# Side-chain changes in a minibinder against a GAF domain-containing protein

The target was a GAF domain-containing protein from Bacillales, possibly a single domain of it: MEYKGCSPGESVLVDQACEKVLTELECDFVGLALQNTDGPDVKWHYAAGNSNEKYKRITVRYGKGIAGKVISTGRPMYVDNFPENIAGKALEYPIMLAEGLKHAYAVPIHFNGVPKGVLLIGNRSEQPISESRQSTARDAARTLEKKLNG

The starting design was a 66-residue minibinder: RRISEESKAAVKEFLREEARRNGYYPYNGNAGDTSDAVAILLDLVENDDDEDLLEQLLKIYRRARQ

Here is the predicted structure of the unmutated complex.
Amino acid sequence: MEYKGCSPGESVLVDQACEKVLTELECDFVGLALQNTDGPDVKWHYAAGNSNEKYKRITVRYGKGIAGKVISTGRPMYVDNFPENIAGKALEYPIMLAEGLKHAYAVPIHFNGVPKGVLLIGNRSEQPISESRQSTARDAARTLEKKLNG
Amino acid sequence: RRISEESKAAVKEFLREEARRNGYYPYNGNAGDTSDAVAILLDLVENDDDEDLLEQLLKIYRRARQ
């Protein structure tokens, strides 16, 4: 029940793009989440720099978690100094906990003009994600949109 | 270094309580419901082999009790 863009051939393209972002940005983690075509659920389909396979077991609903919020708003989201800056809402962000991320920047990916995916980059160290790295993540998201919209 | 069995049990009970409080607890027979952030976290620690995740959750739990 995956989005059409998750076919085997497109999986290779997505993996290559995620790996490129990781290599170019000196970030610890890159993930791609996609909203299911048959419901409101959003799943993490790809990751690079992941510490284990738990990201595959994370499914959130439209409007929930980082991925669900980015898809519902259509706007990037930056999570700074997690969990300290998120007050009592840290449990709402399982990807941050599962991958031990301190900082994350998440960018929407549009399919036919509609936000249906999310590219997230993250760091486990105290280093924030600079505006330069955020800009590169936005560019990577545009590249993925071109490859996945057919 | 190792998270005690008592602490693991406390984290799991904390997550169950959070699920109940926020209405995250699975609806009986809810077909297609695959998302609930707290329920997901509970599933991820069910086997208790991820000490880093458990330690983070334990810190959140202890802070919630203050």

The site combined a hydrophobic patch (target L91, P94 and L97), a strand (I58 to R61) and the basic pair K54 and R57. The binder's first helix touched L91, while its second and third helices covered most of the site. All structures and binding effects described here were computed, not measured.

## L41→I and L53→K

With L41→I and L53→K, affinity was estimated to be far lower than that of the starting design, which remained the working design. Binder L41 had rested on the hydrophobic patch, and L53 on target K54 and L97. The variant could not be placed reliably, although a lysine beside K54 might have been repelled.

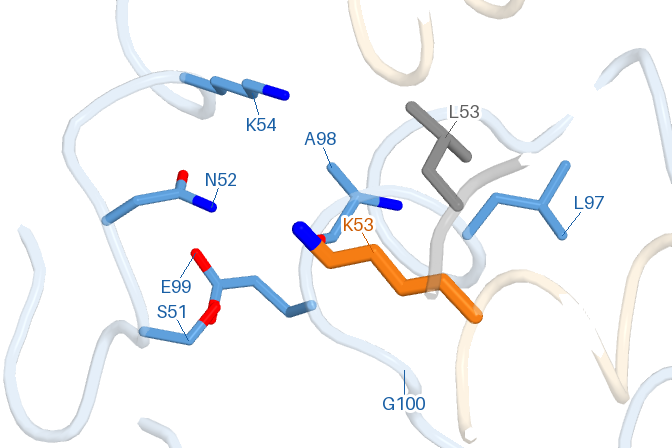
L53→K near target K54 and L97, with the old side chain gray, the new one orange and target residues blue. These views use one predicted model apiece and draw its polar contacts as dashes; some don't hold up in repeat predictions, and the text doesn't count them.

## D43→N

D43→N was expected to leave binding about as it was, and was not kept. On the second helix, the neutral amide replaced a salt bridge to target R57 with a hydrogen bond, while the backbone hydrogen bond persisted. The charge therefore seemed dispensable.

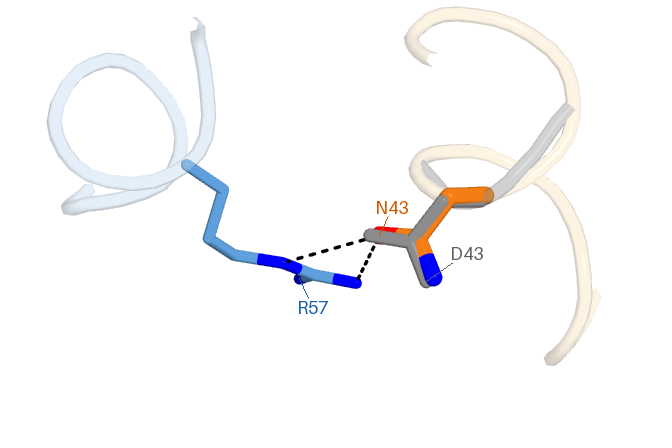
D43→N beside target R57.

## N30→F and D49→Q

The predicted effect of N30→F and D49→Q on binding was unfavorable, and both were dropped. Neither loop position touched the target consistently before or after, so the contacts did not explain the loss.

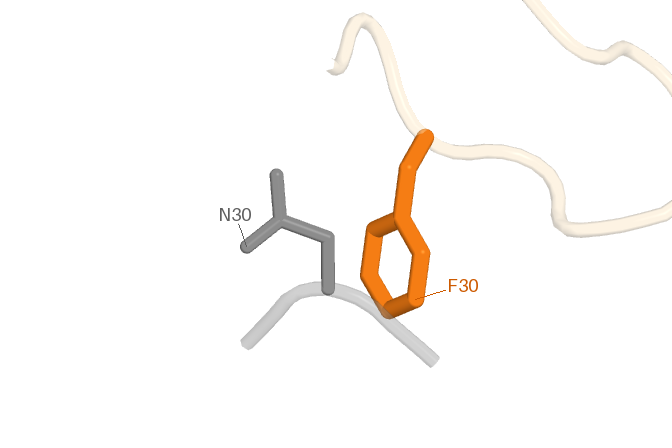
N30→F, with the old binder overlaid on the new pose and no target residue near enough to draw.

## Q56→E and L57→A

Modelled with the target, the variant carrying Q56→E and L57→A seemed a much weaker binder and was set aside. On the third helix, Q56 had lain against target L97 and hydrogen-bonded to its backbone, while binder L57 only grazed the patch. No dependable pose emerged. Either the new charge or reduced support within the binder could have been responsible.

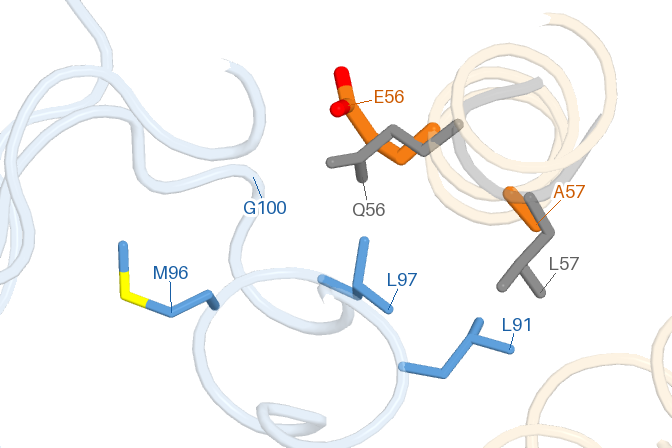
Q56→E and L57→A near target L91, M96 and L97.

## A37→P

With A37→P, predicted affinity rose, and the variant became the working design. Proline kept alanine's contacts with target E92 and P94 and also reached K64, while binder S35 gained a hydrogen bond to target D41. Near the start of the second helix, the compact ring may have both filled space and steadied the preceding loop.

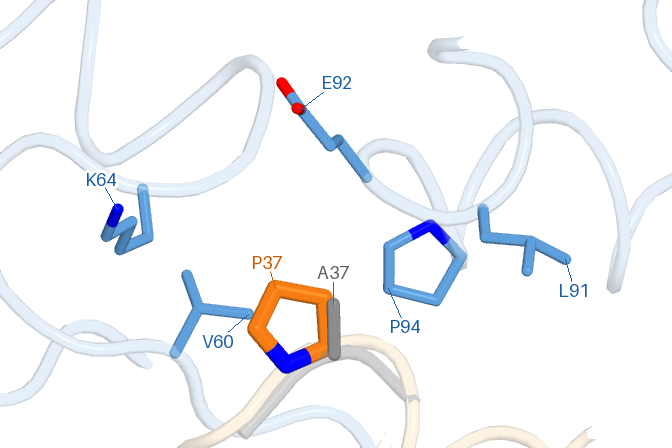
A37→P among target K64, E92 and P94.

## P37→E

The modelled interface after P37→E was less stable, so proline stayed. Glutamate touched the same target residues and added a hydrogen bond to the G65 backbone, but binder S35 lost contacts with target D41, V60 and R61. The new bond apparently did not compensate for the disturbed loop.

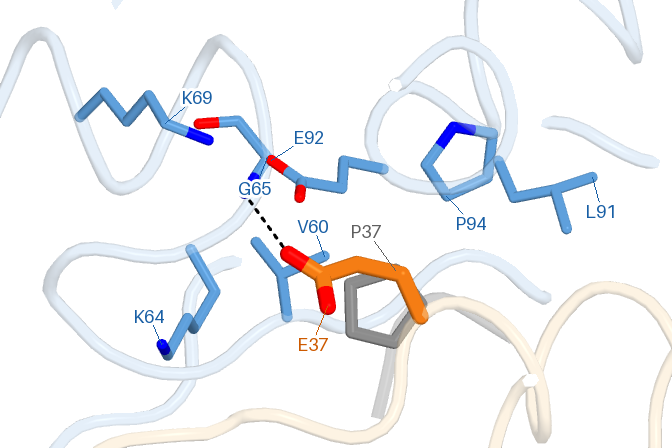
P37→E near target K64, G65 and E92.

## P37→Y

The P37→Y variant's affinity was estimated to be far below that of the working design, and it was discarded. Tyrosine bonded to the target's G65 backbone and touched L91 and E92, but left K64 and P94. Binder V38 also lost target L91, and S35 its bond to target D41, suggesting that the ring was too bulky.

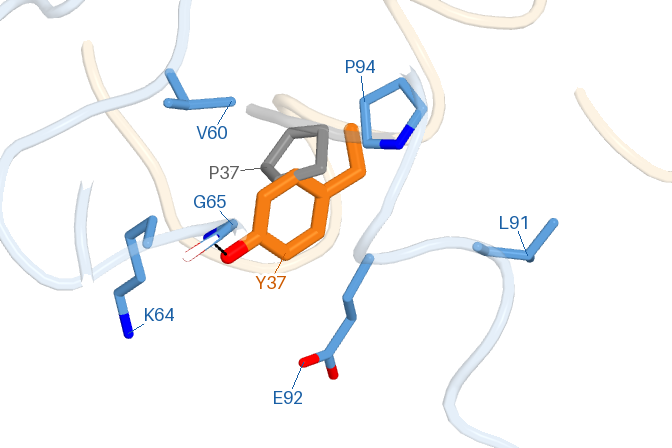
P37→Y near target G65, L91 and E92.

## D43→Y

D43→Y was expected to make little difference to binding and was not adopted. Tyrosine lay against target R57 in place of aspartate's salt bridge and backbone hydrogen bond. Binder L44 lost some contacts, and D48 replaced D49 as the partner of target K54. Position 43 again appeared tolerant.

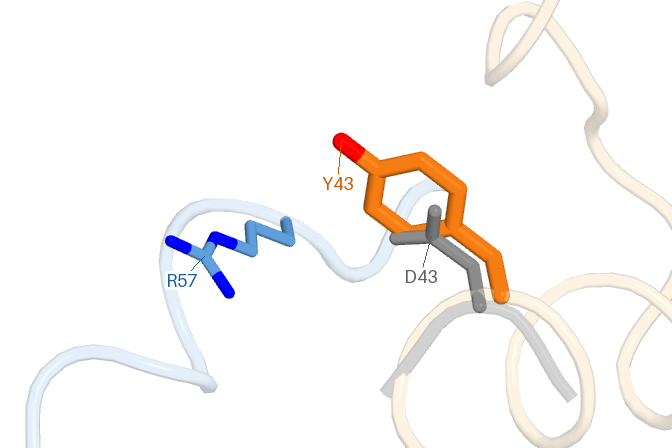
D43→Y beside target R57.

## P37→D and Q56→H

The computed effect of P37→D and Q56→H on binding was strongly unfavorable, and neither was retained. Aspartate lost proline's contact with target K64, and binder S35 lost target D41 and V60. Histidine touched target G100 instead of holding L97. With both regions disturbed, the individual costs could not be separated.

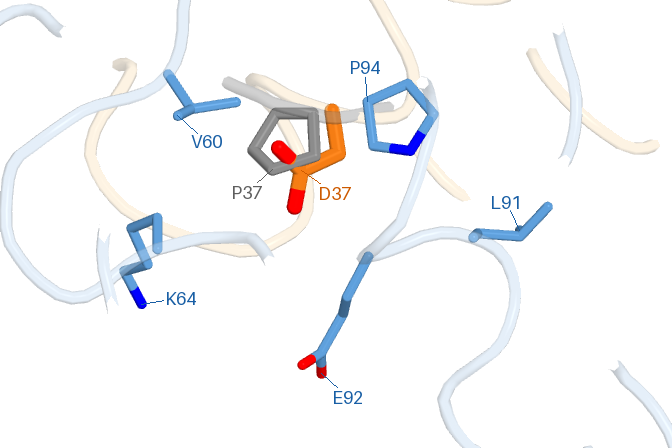
P37→D near target K64, E92 and P94.

## L44→D

In the modelled complex, L44→D seemed to give a weaker binder, so leucine stayed. This second-helix residue had covered target K54, R57 and I58. Aspartate offered only a salt bridge to R57, while binder D43 lost its bonds to that arginine. Nonpolar coverage evidently mattered more here than a complementary charge.

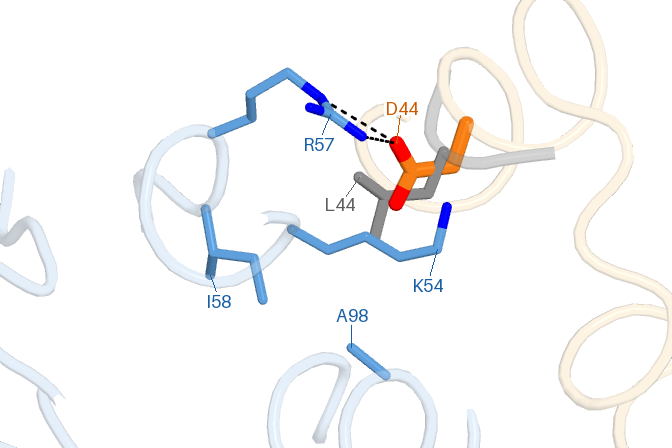
L44→D near target K54, R57 and I58.

## L41→I and L53→V

With L41→I and L53→V, predicted affinity stayed about level, and the working design stood. Isoleucine preserved leucine's contacts with target L91, P94 and L97, whereas valine only brushed K54, L97 and A98. Tolerance of I41 here pointed to L53→K as the likelier cause of the first step's loss, although the backgrounds differed at position 37.

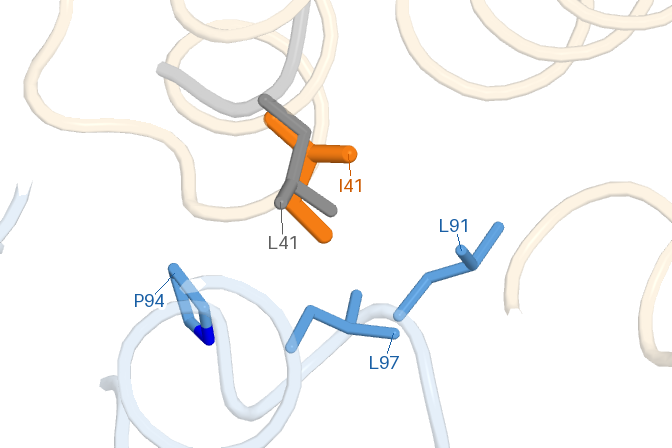
L41→I against target L91, P94 and L97.

## L41→E

The interface after L41→E was predicted to be less stable, and the change was rejected. Glutamate still touched target L91, P94 and L97. An unchanged set of neighbors thus concealed a probable chemical cost, that of stripping water from a carboxylate against a hydrophobic surface.

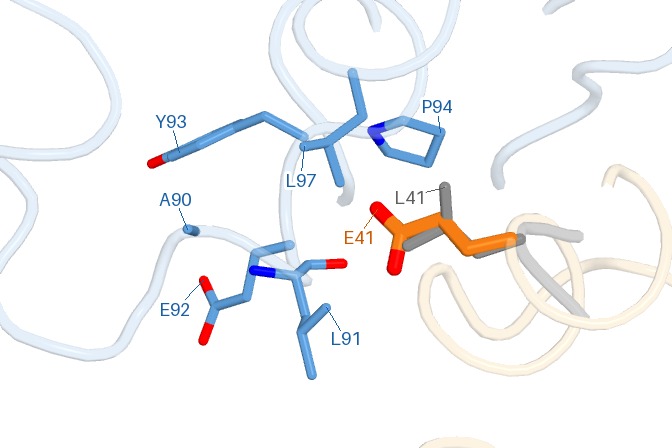
L41→E against target L91, P94 and L97.

## L15→F and I40→Y

Affinity with L15→F and I40→Y was estimated to be much lower, and neither change was carried forward. L15, on the first helix, had touched target L91, and I40, on the second, had met I58 and T59. The larger aromatic groups may have crowded the interface, but the pose was too uncertain to show this.

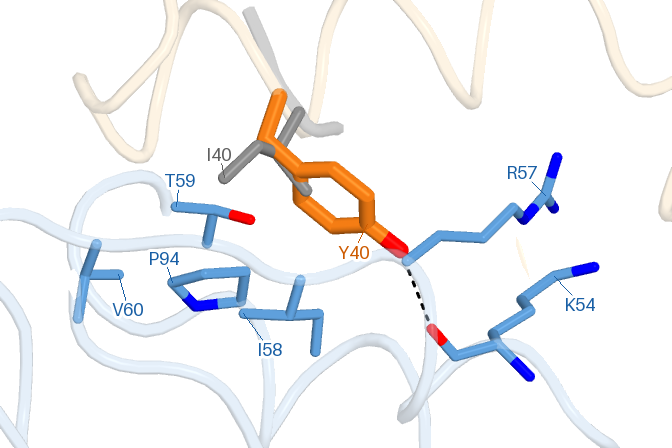
I40→Y near target I58, T59 and V60.

## A31→F and Q56→L

A31→F and Q56→L were together expected to leave binding roughly unchanged, and were not kept. Loop position 31 made no lasting target contact in either form. Leucine gave up the hydrogen bond to target L97 but rested on L97 and P83, while binder I60 lost L97. Nonpolar contact may have substituted for the bond.

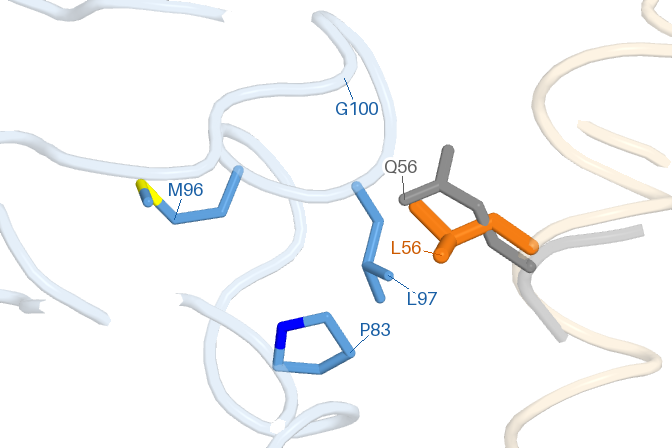
Q56→L near target P83 and L97.

## N28→P and L44→F

The predicted effect of N28→P and L44→F on binding was favorable, and both entered the working design. Phenylalanine covered target K54, R57 and I58, as leucine had, although backbone hydrogen bonds from binder positions 43 and 44 were lost. Binder D48 took over the salt bridge to K54. The broader ring may have fitted better, but P28, despite lacking steady target contact, could have helped by stiffening its loop.

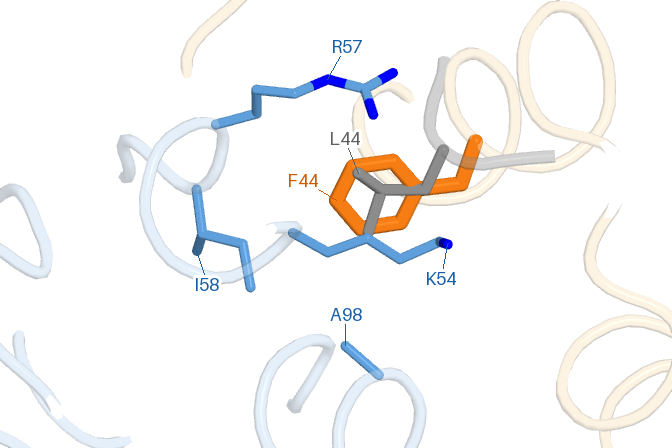
L44→F against target K54, R57 and I58.

## L41→H and Q56→M

The modelled variant with L41→H and Q56→M seemed a weaker binder and was dropped. Histidine remained on the hydrophobic patch and hydrogen-bonded to the target's L91 backbone. Methionine touched target P83 and L97 without glutamine's hydrogen bond. Since leucine had behaved similarly at 56 without evident cost, the polar ring at 41 was the more plausible liability.

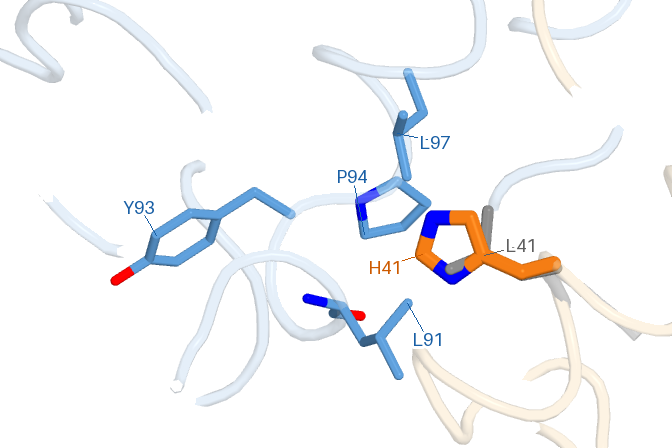
L41→H near target L91, P94 and L97.

## N22→D and S35→T

With N22→D and S35→T, predicted affinity rose, and both joined the working design. In the loop, threonine kept serine's contacts with target T59, V60 and R61, including the backbone pairing with R61. It lost another hydrogen bond to R61 but now rested against target D41. Its methyl group may have improved the fit, although a contribution from D22, on the first helix without steady target contact, could not be excluded.

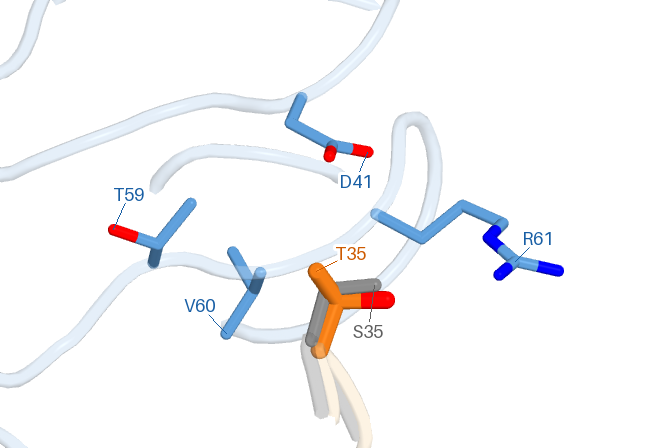
S35→T beside target D41, T59, V60 and R61.

## R63→K

The interface after R63→K was predicted to be about as stable as before, and arginine was retained. Both side chains formed a salt bridge from the third helix to target E84, so either positive group appeared adequate.

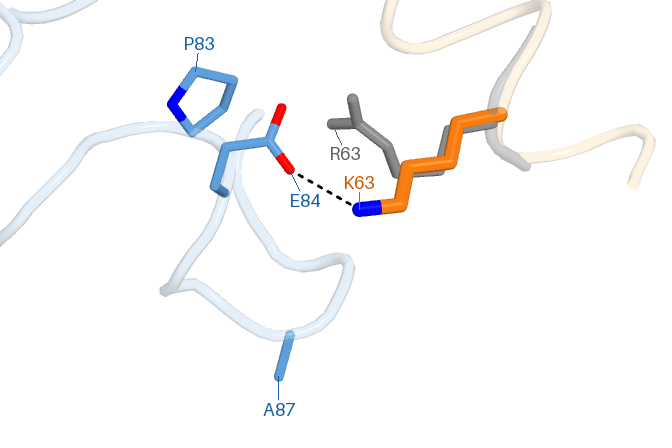
R63→K beside target E84.

## The resulting design and the target's preferences

The best design carried N22→D, N28→P, S35→T, A37→P and L44→F. It had a confidently modelled interface and was predicted to bind far better than the starting design: RRISEESKAAVKEFLREEARRDGYYPYPGNAGDTTDPVAILLDFVENDDDEDLLEQLLKIYRRARQ

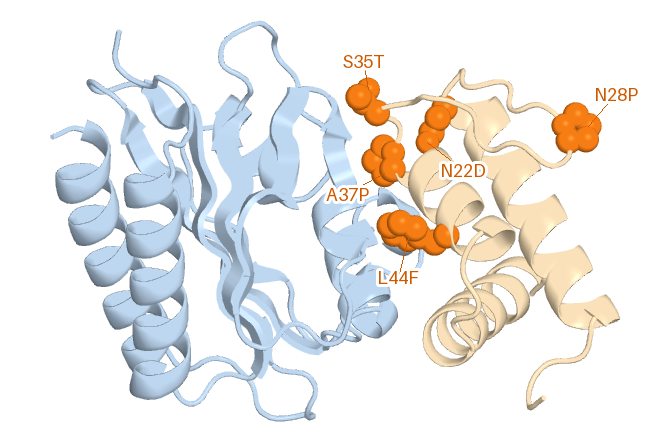
The final complex, with the target pale blue, the binder pale orange and the changed side chains as orange spheres.

The predictions favored nonpolar coverage of target L91, P94 and L97, with leucine or isoleucine at binder position 41, surrounded by binder F14, L15, V38, L53 and I60. Compact proline suited position 37. Binder position 44 needed a hydrophobic group over target K54, R57 and I58, and threonine at 35 sat against the target strand. F44 and T35, however, were each favored only alongside a second change.

Binder D48 and D50 paired with the target's basic residues, and position 63 accepted either arginine or lysine opposite E84. Position 43 tolerated neutral replacements, and glutamine or leucine appeared acceptable at 56.

The predictions disfavored acidic residues at binder positions 37, 41 and 44, and tyrosine at 37. Less certainly, they argued against histidine at 41, lysine at 53, aromatics at 15 and 40 together, and Q56→E combined with L57→A. An added hydrogen bond or salt bridge did not appear to repay the loss of a close nonpolar fit.